Q: The target is a DUF3887 domain-containing protein from Frateuria, possibly a single domain of it: MRTSTLLALSLACIASGPGHASALGDQCLALAPKFTEAFVSGDYAGAHRELDGFARAMASPESLKSDWADMNREFGAYVSHGKPVVFQDDGRDAFIRTPMTFARRTVTVQVVCSRDTHGRIGSLAFL

The starting binder is a nanobody, numbered sequentially rather than by an antibody scheme: QVQLVESGGGLVQPGRSLRLSCAASGYILYAIFRAWYRQAPGKQRELVASINKDGKTIYADSVKGRFTISRDNGKNTVYLQMNSLKPEDTAVYYCNVSGSPYWGQGTQVTVSS

Predicted structure:
């Protein structure tokens, strides 16, 4: 009997199926580093531009700048970030996670892209 | 791992009020927003209300003026005050942090005479 990797991915929901991530997941995987690299480099307008209309309404370039400053104060200075990975992709929402290292702790940056927002970044969290 | 627990739902008559609570366990360092969603039978989950770190709120048109989202700054808890409830508000209500996939079981709200 075959391992459950293919069967589990094809039975209920395929977050990472045998054919790779969905088109939504591929698009989100490309957008995540654009956001992250703009954000960490102080290009808050560029980071903001990658958000969908709802997320842009909930955050501004100014609020992103303020949040970044708060993070550097609380976690220590930014050091680096790693490569993005698809955490979950069900074809409706794709979750991309990027490890990020600050001087006093490591966190995970998560962005979510949705089919309903044409694959743009609809949410952002640091975990 | 973040876990979300909704509470405060129930069966109420039209025109009454309910207050929903969303407790998050686990560690969320920052989220661009937290939100309440609802899903009626046979319909897709829809955004009801959202709030960001700075207290800015956005509401669905169908609930503006009746519902108020708020948060407890000292705790990982978000609230939804629902006033002037209508039968059309009947749904399972879910809270979510920006960056779902963390959905709770939800809390049923039923508005019926």
């Amino acid at each position: 009997m075959r391992t459950s990797t293919l069967l589990a991915l094809s039975l209920a929901c395929i977050a990472s199926g045998p054919g790779h991530a969905s088109a939504l997941g591929d698009q989100c995987l490309a957008l995540a580093p654009k956001f992250t690299e703009a954000f960490v480099s102080g290009d808050y307008a560029g980071a903001h531009r990658e958000l969908d209309g709802f997320a842009r309404a909930m955050a501004s370039p100014e609020s992103l700048k303020s949040d970044w400053a708060d993070m550097n104060r609380e976690f220590g200075a930014y050091v680096s970030h790693g490569k993005p990975v698809v955490f979950q992709d069900d074809g409706r929402d794709a979750f991309i996670r990027t490890p990020m290292t600050f001087a006093r702790r490591t966190v995970t940056v998560q962005v979510v892209c949705s089919r309903d927002t044409h694959g743009r970044i609809g949410s952002l969290a640091f975990l | 791992q973040v876990q979300l627990v909704e509470s405060g739902g129930g069966l109420v008559q039209p025109g009454r009020s309910l207050r929903l609570s969303c407790a998050a366990s686990g560690y969320i360092l920052y989220a661009i927003f937290r939100a309440w969603y609802r899903q009626a039978p046979g319909k897709q989950r829809e955004l009801v209300a959202s709030i960001n770190k700075d207290g800015k709120t956005i509401y669905a048109d169908s609930v503006k003026g009746r519902f108020t989202i708020s948060r407890d700054n000292g705790k990982n808890t978000v609230y939804l005050q629902m006033n002037s409830l209508k039968p059309e508000d009947t749904a399972v209500y879910y809270c979510n942090v920006s960056g779902s996939p963390y959905w709770g079981q939800g809390t049923q709200v039923t508005v019926s005479s």

Where do they meet?

A: The nanobody's three binding loops, CDR1 to CDR3, and a little framework cover a site built from target helices and strands. The helices present Phe54, Met58, Asp67 and Phe75, and the strands Phe95, Gln110 and the stretch from Ser123 to Leu127. All structures and binding outcomes here are computed, with nothing measured.

Q: How does Leu29Tyr/Lys56Tyr/Ser100Thr compare with the start?

A: It is predicted to improve binding and becomes the running best. In CDR1, Tyr29 keeps leucine's contacts, including target Phe75, while adding packing on target Phe126 and a hydrogen bond to target Arg105. In CDR2, Tyr56 trades lysine's hold on target Ala57 for packing on target Met58. CDR3's Thr100 only grazes the surface. No single substitution can take the credit.

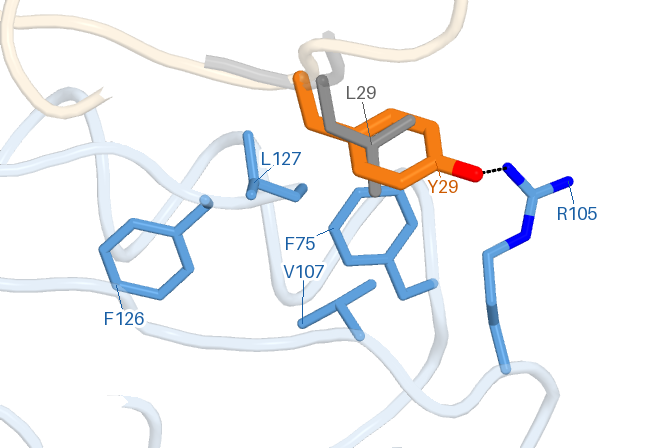
Leu29Tyr, with the old side chain gray, the new one orange, and target residues including Phe75, Arg105 and Phe126 blue. Each close-up shows one of several predicted models, with close polar atoms joined by dashes; the text counts only contacts that most of the models share.

Q: What does Tyr29Phe/Tyr56Lys/Gly99Ser do to that running best?

A: This mutant is predicted to be harmful. Phe29 lacks the hydroxyl, loses the bond to target Arg105 and packs only against target Phe75. Lys56 returns to target Ala57, while CDR3's Ser99 loses glycine's backbone hydrogen bonds to target Gln110 and Ser123. Any of these could contribute.

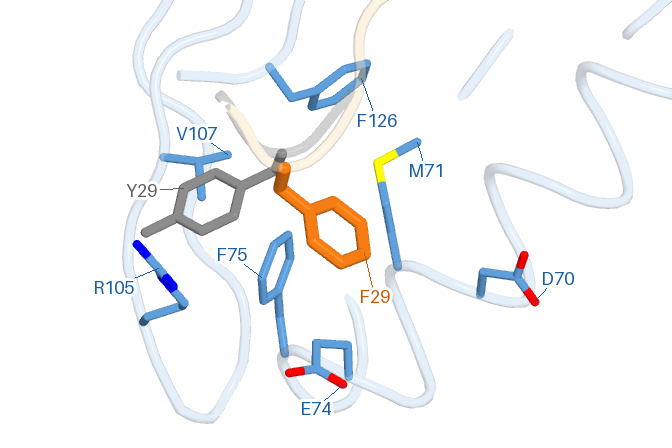
Tyr29Phe near target Phe75, Arg105 and Phe126.

Q: And Phe33Tyr, in CDR1?

A: It is predicted to be advantageous, so Tyr33 joins the running best. Both rings lie against target Phe54 and Met58, a hydrophobic patch suited to an aromatic side chain. The contacts do not explain why the hydroxyl helps.

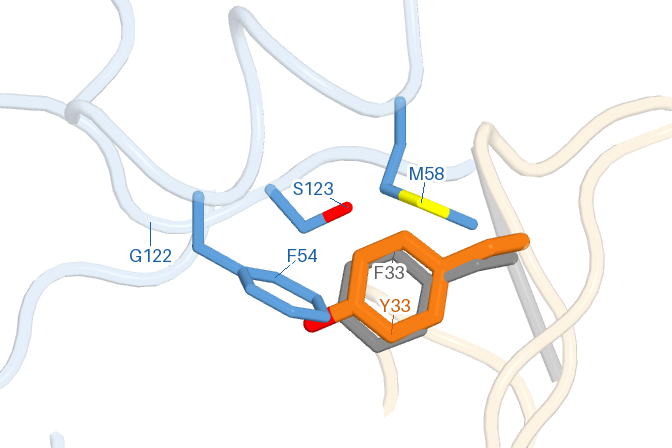
Phe33Tyr beside target Phe54, Met58 and Ser123.

Q: What about Ser50Trp/Tyr56Glu/Ser98Asn?

A: The combination is predicted to be severely damaging, and no reliable bound arrangement emerges. CDR2's Ser50 sits at the edge of target Phe54 and Met58, where tryptophan may not fit. Glu56 puts a charge in place of a ring that packs on target Met58, and Asn98 replaces a CDR3 serine bonded to target Ser123. The cause remains uncertain.

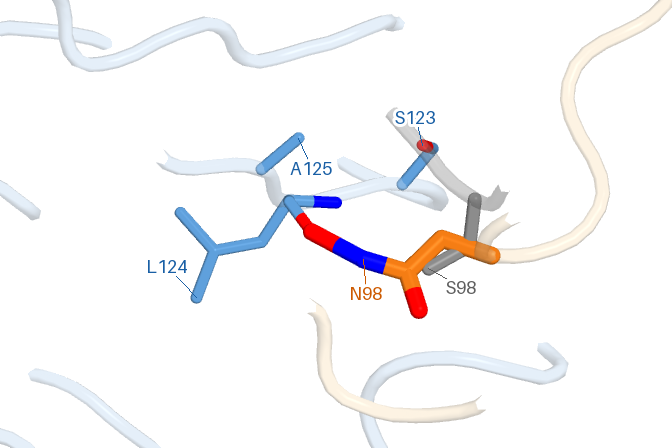
Ser98Asn with target Ser123, Leu124 and Ala125.

Q: How does Ile58Thr fare?

A: Predicted binding is impaired. The binder's Ile58, in CDR2, rests on target Phe54 and Met58, which the smaller, more polar threonine hardly reaches. Binder Ile32 gains contacts elsewhere, but the result suggests that covering this patch matters more.

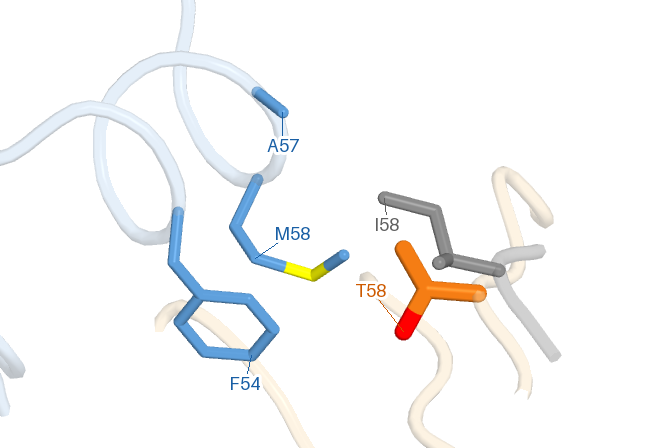
Ile58Thr next to target Phe54, Ala57 and Met58.

Q: What happens with Asp54Ser/Ile58Asp/Gly99Phe?

A: It is predicted to impair binding greatly. CDR2's Asp54 has little contact to lose, but Asp58 leaves target Met58 and sets a charge against target Phe54, probably a poor match. Phe99 meets target Asp93 and gives up the backbone bond to target Gln110. Binder Lys53 also loses its salt bridge to target Asp67.

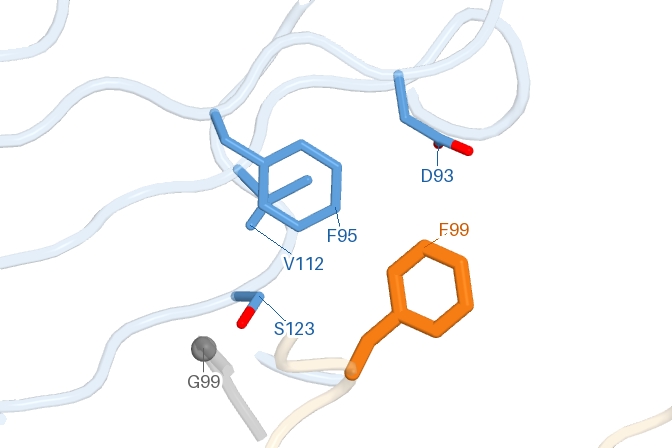
Gly99Phe near target Asp93, Phe95 and Val112, with the old binder laid onto the new pose.

Q: And Pro101Phe, in CDR3?

A: This substitution is predicted to be harmful. Phenylalanine keeps proline's packing on target Gln88 and Phe95 and adds target Phe87, so the contacts do not account for the decline. Proline's rigidity may help shape the loop.

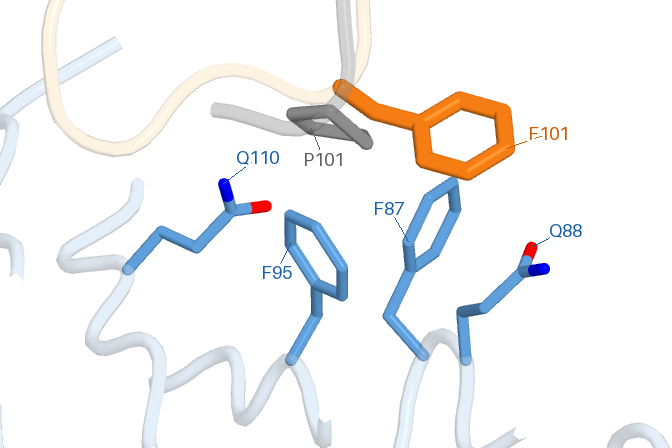
Pro101Phe with target Phe87, Gln88 and Phe95.

Q: What is the effect of Tyr30Phe?

A: It is predicted to be damaging. CDR1's Tyr30 hydrogen-bonds to target Asp67 and packs on target Met71. Phenylalanine loses both interactions, although the backbone pairing with target Phe126 survives. The acidic side chain seems to favor a partner that can donate a hydrogen bond.

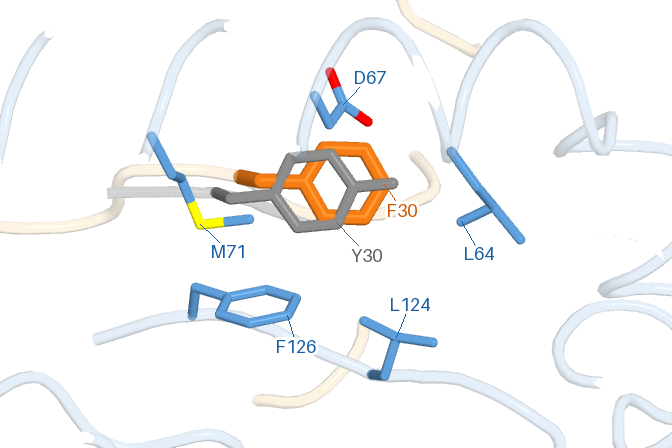
Tyr30Phe among target Asp67, Met71 and Phe126.

Q: What comes of Tyr29Leu/Ile32Tyr/Gly99Thr?

A: The mutant is predicted to be very harmful, with no dependable pose to inspect. Leu29 cannot make tyrosine's bond to target Arg105. CDR1's Ile32 normally nestles against target Met58, Ala59 and Leu124, where a ring might be too bulky, and Thr99 may restrict a backbone that bonds to target Gln110. These possibilities cannot be separated.

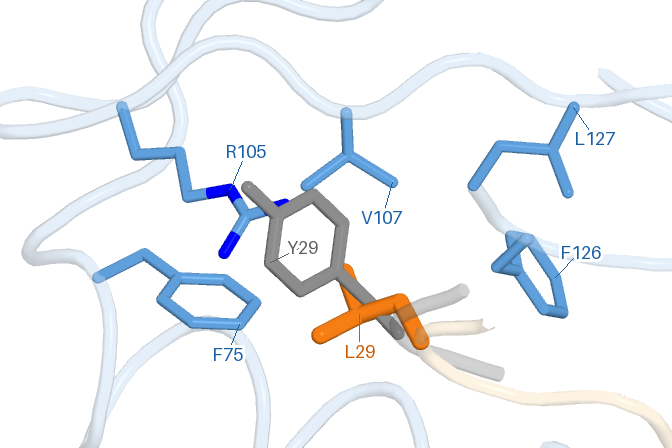
Tyr29Leu with target Phe75, Arg105 and Val107.

Q: How about Tyr30Val/Ala31Val/Thr100Lys?

A: It is predicted to impair binding, and the pose shifts. Val30 makes no lasting contact, while its CDR1 neighbor Val31 takes over the packing on target Asp67, Leu124 and Phe126. Binder Tyr29 moves from target Arg105 toward Asp67 and Asp70. Lys100 forms a salt bridge with target Asp93 but also approaches target Arg92, whose like charge may offset that gain.

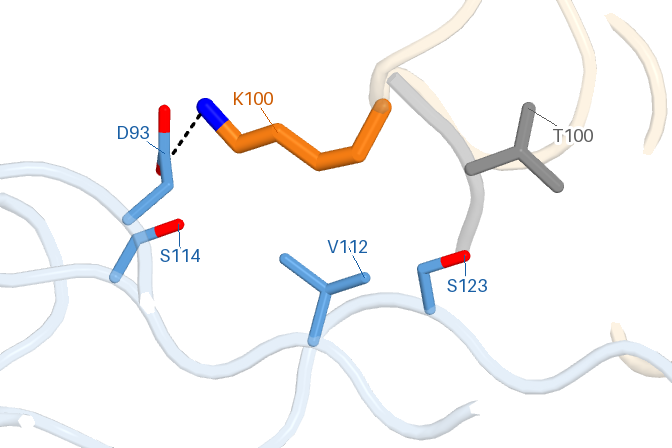
Thr100Lys near target Asp93, Val112 and Ser123, with the old binder laid onto the new pose.

Q: And Ile28Asp/Ile32Leu/Tyr56Lys?

A: Together they are predicted to be highly damaging. In CDR1, Asp28 exchanges packing on target Leu127 for a salt bridge with target Arg105, while binder Tyr29 loses both Arg105 and Phe75. Leu32 touches target Ala55 instead of Met58, and Lys56 only brushes the surface. The new charge pair apparently cannot repay the lost packing.

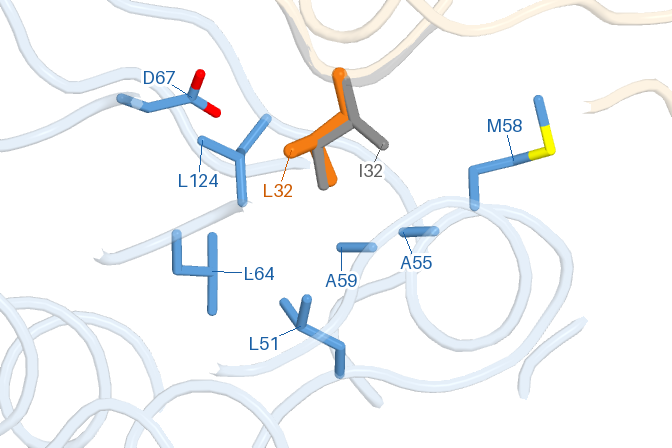
Ile32Leu among target Ala55, Met58, Ala59 and Leu124.

Q: What does Tyr29Leu/Tyr56Lys/Gly99Ala give?

A: It is predicted to be harmful. Leu29 preserves tyrosine's packing but not its hydrogen bond to target Arg105. Lys56 still touches target Met58 and bonds to the backbone of target Ala57, and Ala99 keeps the bond to target Gln110. The missing hydroxyl may matter, as may the loss of binder Ile28's contact with target Leu127.

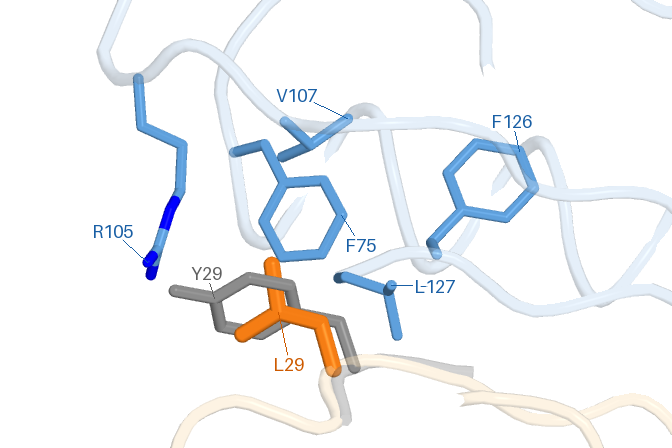
Tyr29Leu against target Phe75, Arg105, Phe126 and Leu127.

Q: What about Gly99His by itself?

A: Binding is predicted to suffer. Histidine loses the backbone bond to target Gln110 and only skims target Phe95, Val112 and their neighbors. Having no side chain probably lets glycine bring CDR3 close to the target strands.

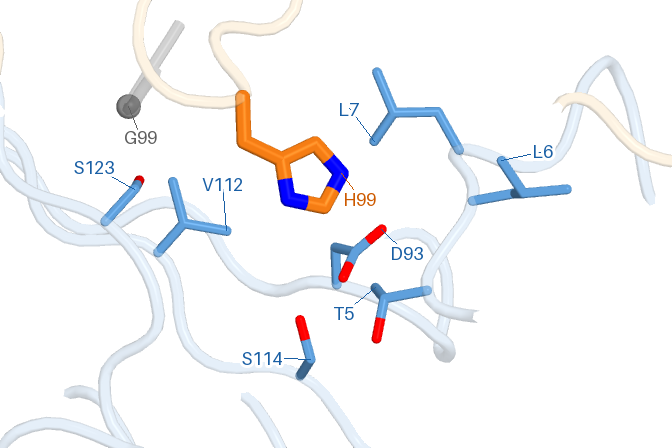
Gly99His near target Asp93, Val112 and Ser123, with the old binder laid onto the new pose.

Q: How does Tyr30Arg fare?

A: It is predicted to be helpful, and this mutant becomes the running best. Where tyrosine offers a hydrogen bond to target Asp67, arginine forms salt bridges with both Asp67 and Asp70, keeping the backbone pairing with target Phe126. A long, positive side chain plausibly suits this acidic helix. Binder Tyr29 also moves, leaving target Arg105 and Val107 to pack on target Met71 and hydrogen-bond to target Glu74.

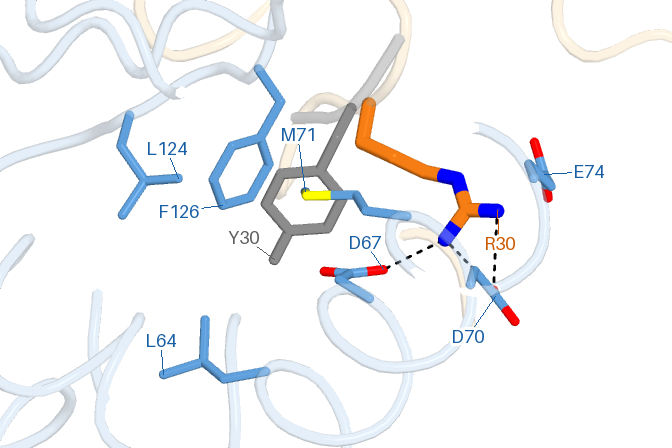
Tyr30Arg with target Asp67, Asp70 and Phe126.

Q: And Tyr29Glu/Ile32Thr/Ser50Asp?

A: This set is predicted to impair binding severely, leaving no trustworthy pose. Glu29 would put a negative charge near target Glu74, Thr32 offers less hydrophobic surface to target Ala55, Ala59 and Leu124, and Asp50 would bring a charge to the edge of target Phe54. Each is a plausible cause.

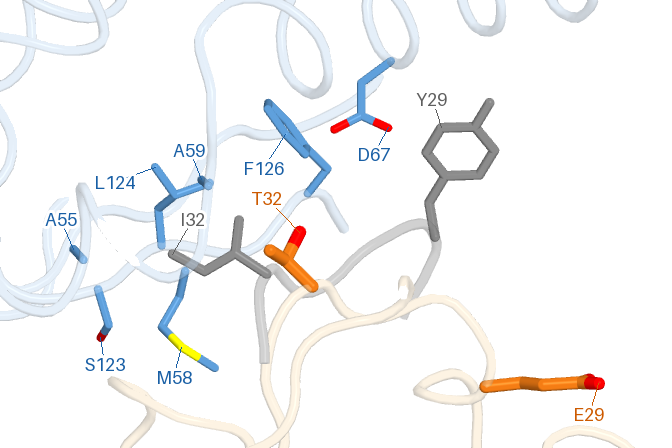
Tyr29Glu/Ile32Thr near target Ala55, Ala59, Leu124 and Phe126, with the mutant laid onto the earlier design's pose.

Q: What does Tyr33Met do?

A: It is predicted to be very damaging, and the binder finds no convincing placement. Tyr33 packs on target Phe54, Met58 and Ser123. Methionine is hydrophobic but flexible and lacks a flat face. Since phenylalanine also supports a bound pose, the ring appears to be what matters.

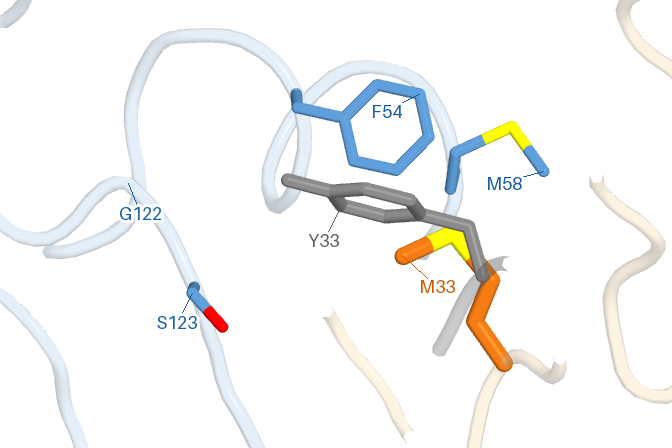
Tyr33Met with target Phe54, Met58 and Ser123.

Q: What about Tyr29Ser?

A: Serine is predicted to be harmful here. It stays in contact with target Phe126, backbone pairing included, but loses target Met71, Glu74 and Phe75. A hydroxyl seems insufficient without the ring's reach and packing surface.

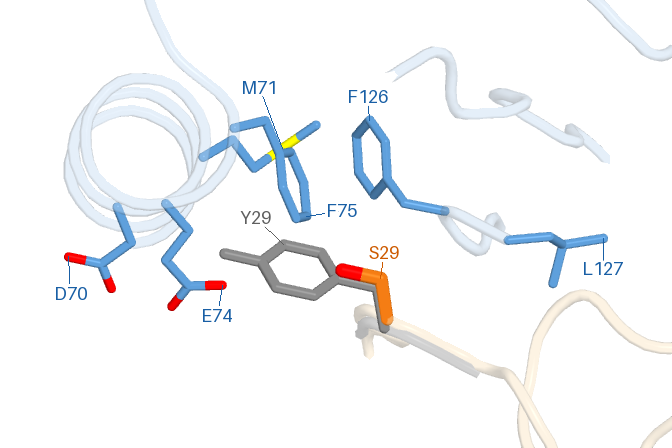
Tyr29Ser near target Met71, Glu74, Phe75 and Phe126.

Q: How does Thr100Ile compare?

A: It is predicted to be tolerated, with about the same result, so Thr100 stays. Both side chains only graze target Phe95, Gln110 and Ala125, and isoleucine also brushes target Leu127. Such loose contact probably gives little reason to prefer either.

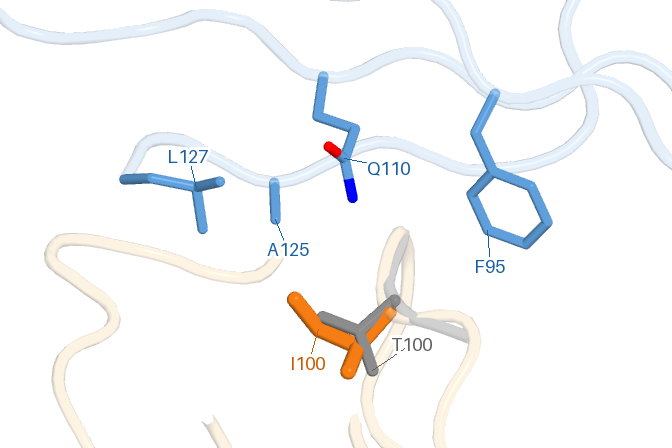
Thr100Ile near target Phe95, Gln110, Ala125 and Leu127.

Q: And Ile58Leu/Gly99Tyr/Thr100Phe?

A: The mutant is predicted to impair binding sharply. Leu58 maintains the packing on target Phe54 and Met58, but Tyr99 loses the backbone bonds to target Gln110 and Ser123, and Phe100 scarcely meets target Phe95. Suspicion falls on CDR3, given the Gly99His result, though the shares are unknown.

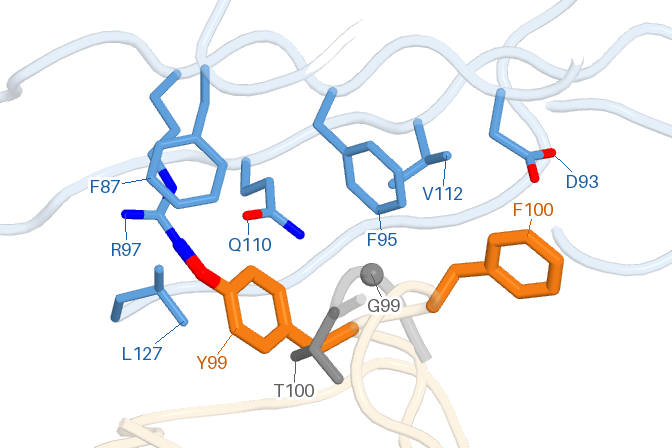
Gly99Tyr/Thr100Phe near target Phe95, Gln110 and Val112.

Q: Which design is best overall?

A: The one carrying Leu29Tyr/Tyr30Arg/Phe33Tyr/Lys56Tyr/Ser100Thr. It has a confidently modelled interface and is predicted to bind far better than the start: QVQLVESGGGLVQPGRSLRLSCAASGYIYRAIYRAWYRQAPGKQRELVASINKDGYTIYADSVKGRFTISRDNGKNTVYLQMNSLKPEDTAVYYCNVSGTPYWGQGTQVTVSS

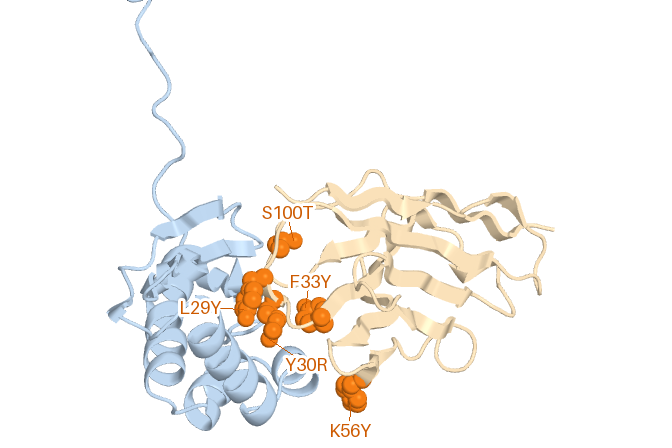
The whole final complex, with the target pale blue, the binder pale orange and side chains that differ from the start as orange spheres.

Q: What does this target want from a binder?

A: The predictions favor a CDR1 whose backbone pairs with target Phe126, with tyrosine at binder position 29 to pack on target Phe75 and offer a hydrogen bond, and arginine at 30 to meet target Asp67 and Asp70. Over target Phe54 and Met58, they favor a ring at binder position 33, preferably tyrosine, and a hydrophobic residue such as isoleucine at 58. Binder Ile32 and Tyr56 pack nearby, although neither is tested alone. In CDR3, they favor Gly99, whose backbone bonds to target Gln110 and Ser123, and Pro101 against target Phe95. Position 100 accepts threonine or isoleucine.

They disfavor shrinking binder position 29 to serine, leaving target Asp67 without a polar partner at 30, removing the ring at 33, making 58 polar, or swapping Pro101 for phenylalanine. Every mutant that replaces Gly99 is predicted to bind less well, and the new salt bridges from positions 28 and 100 do not rescue mutants that disturb the CDR1 packing.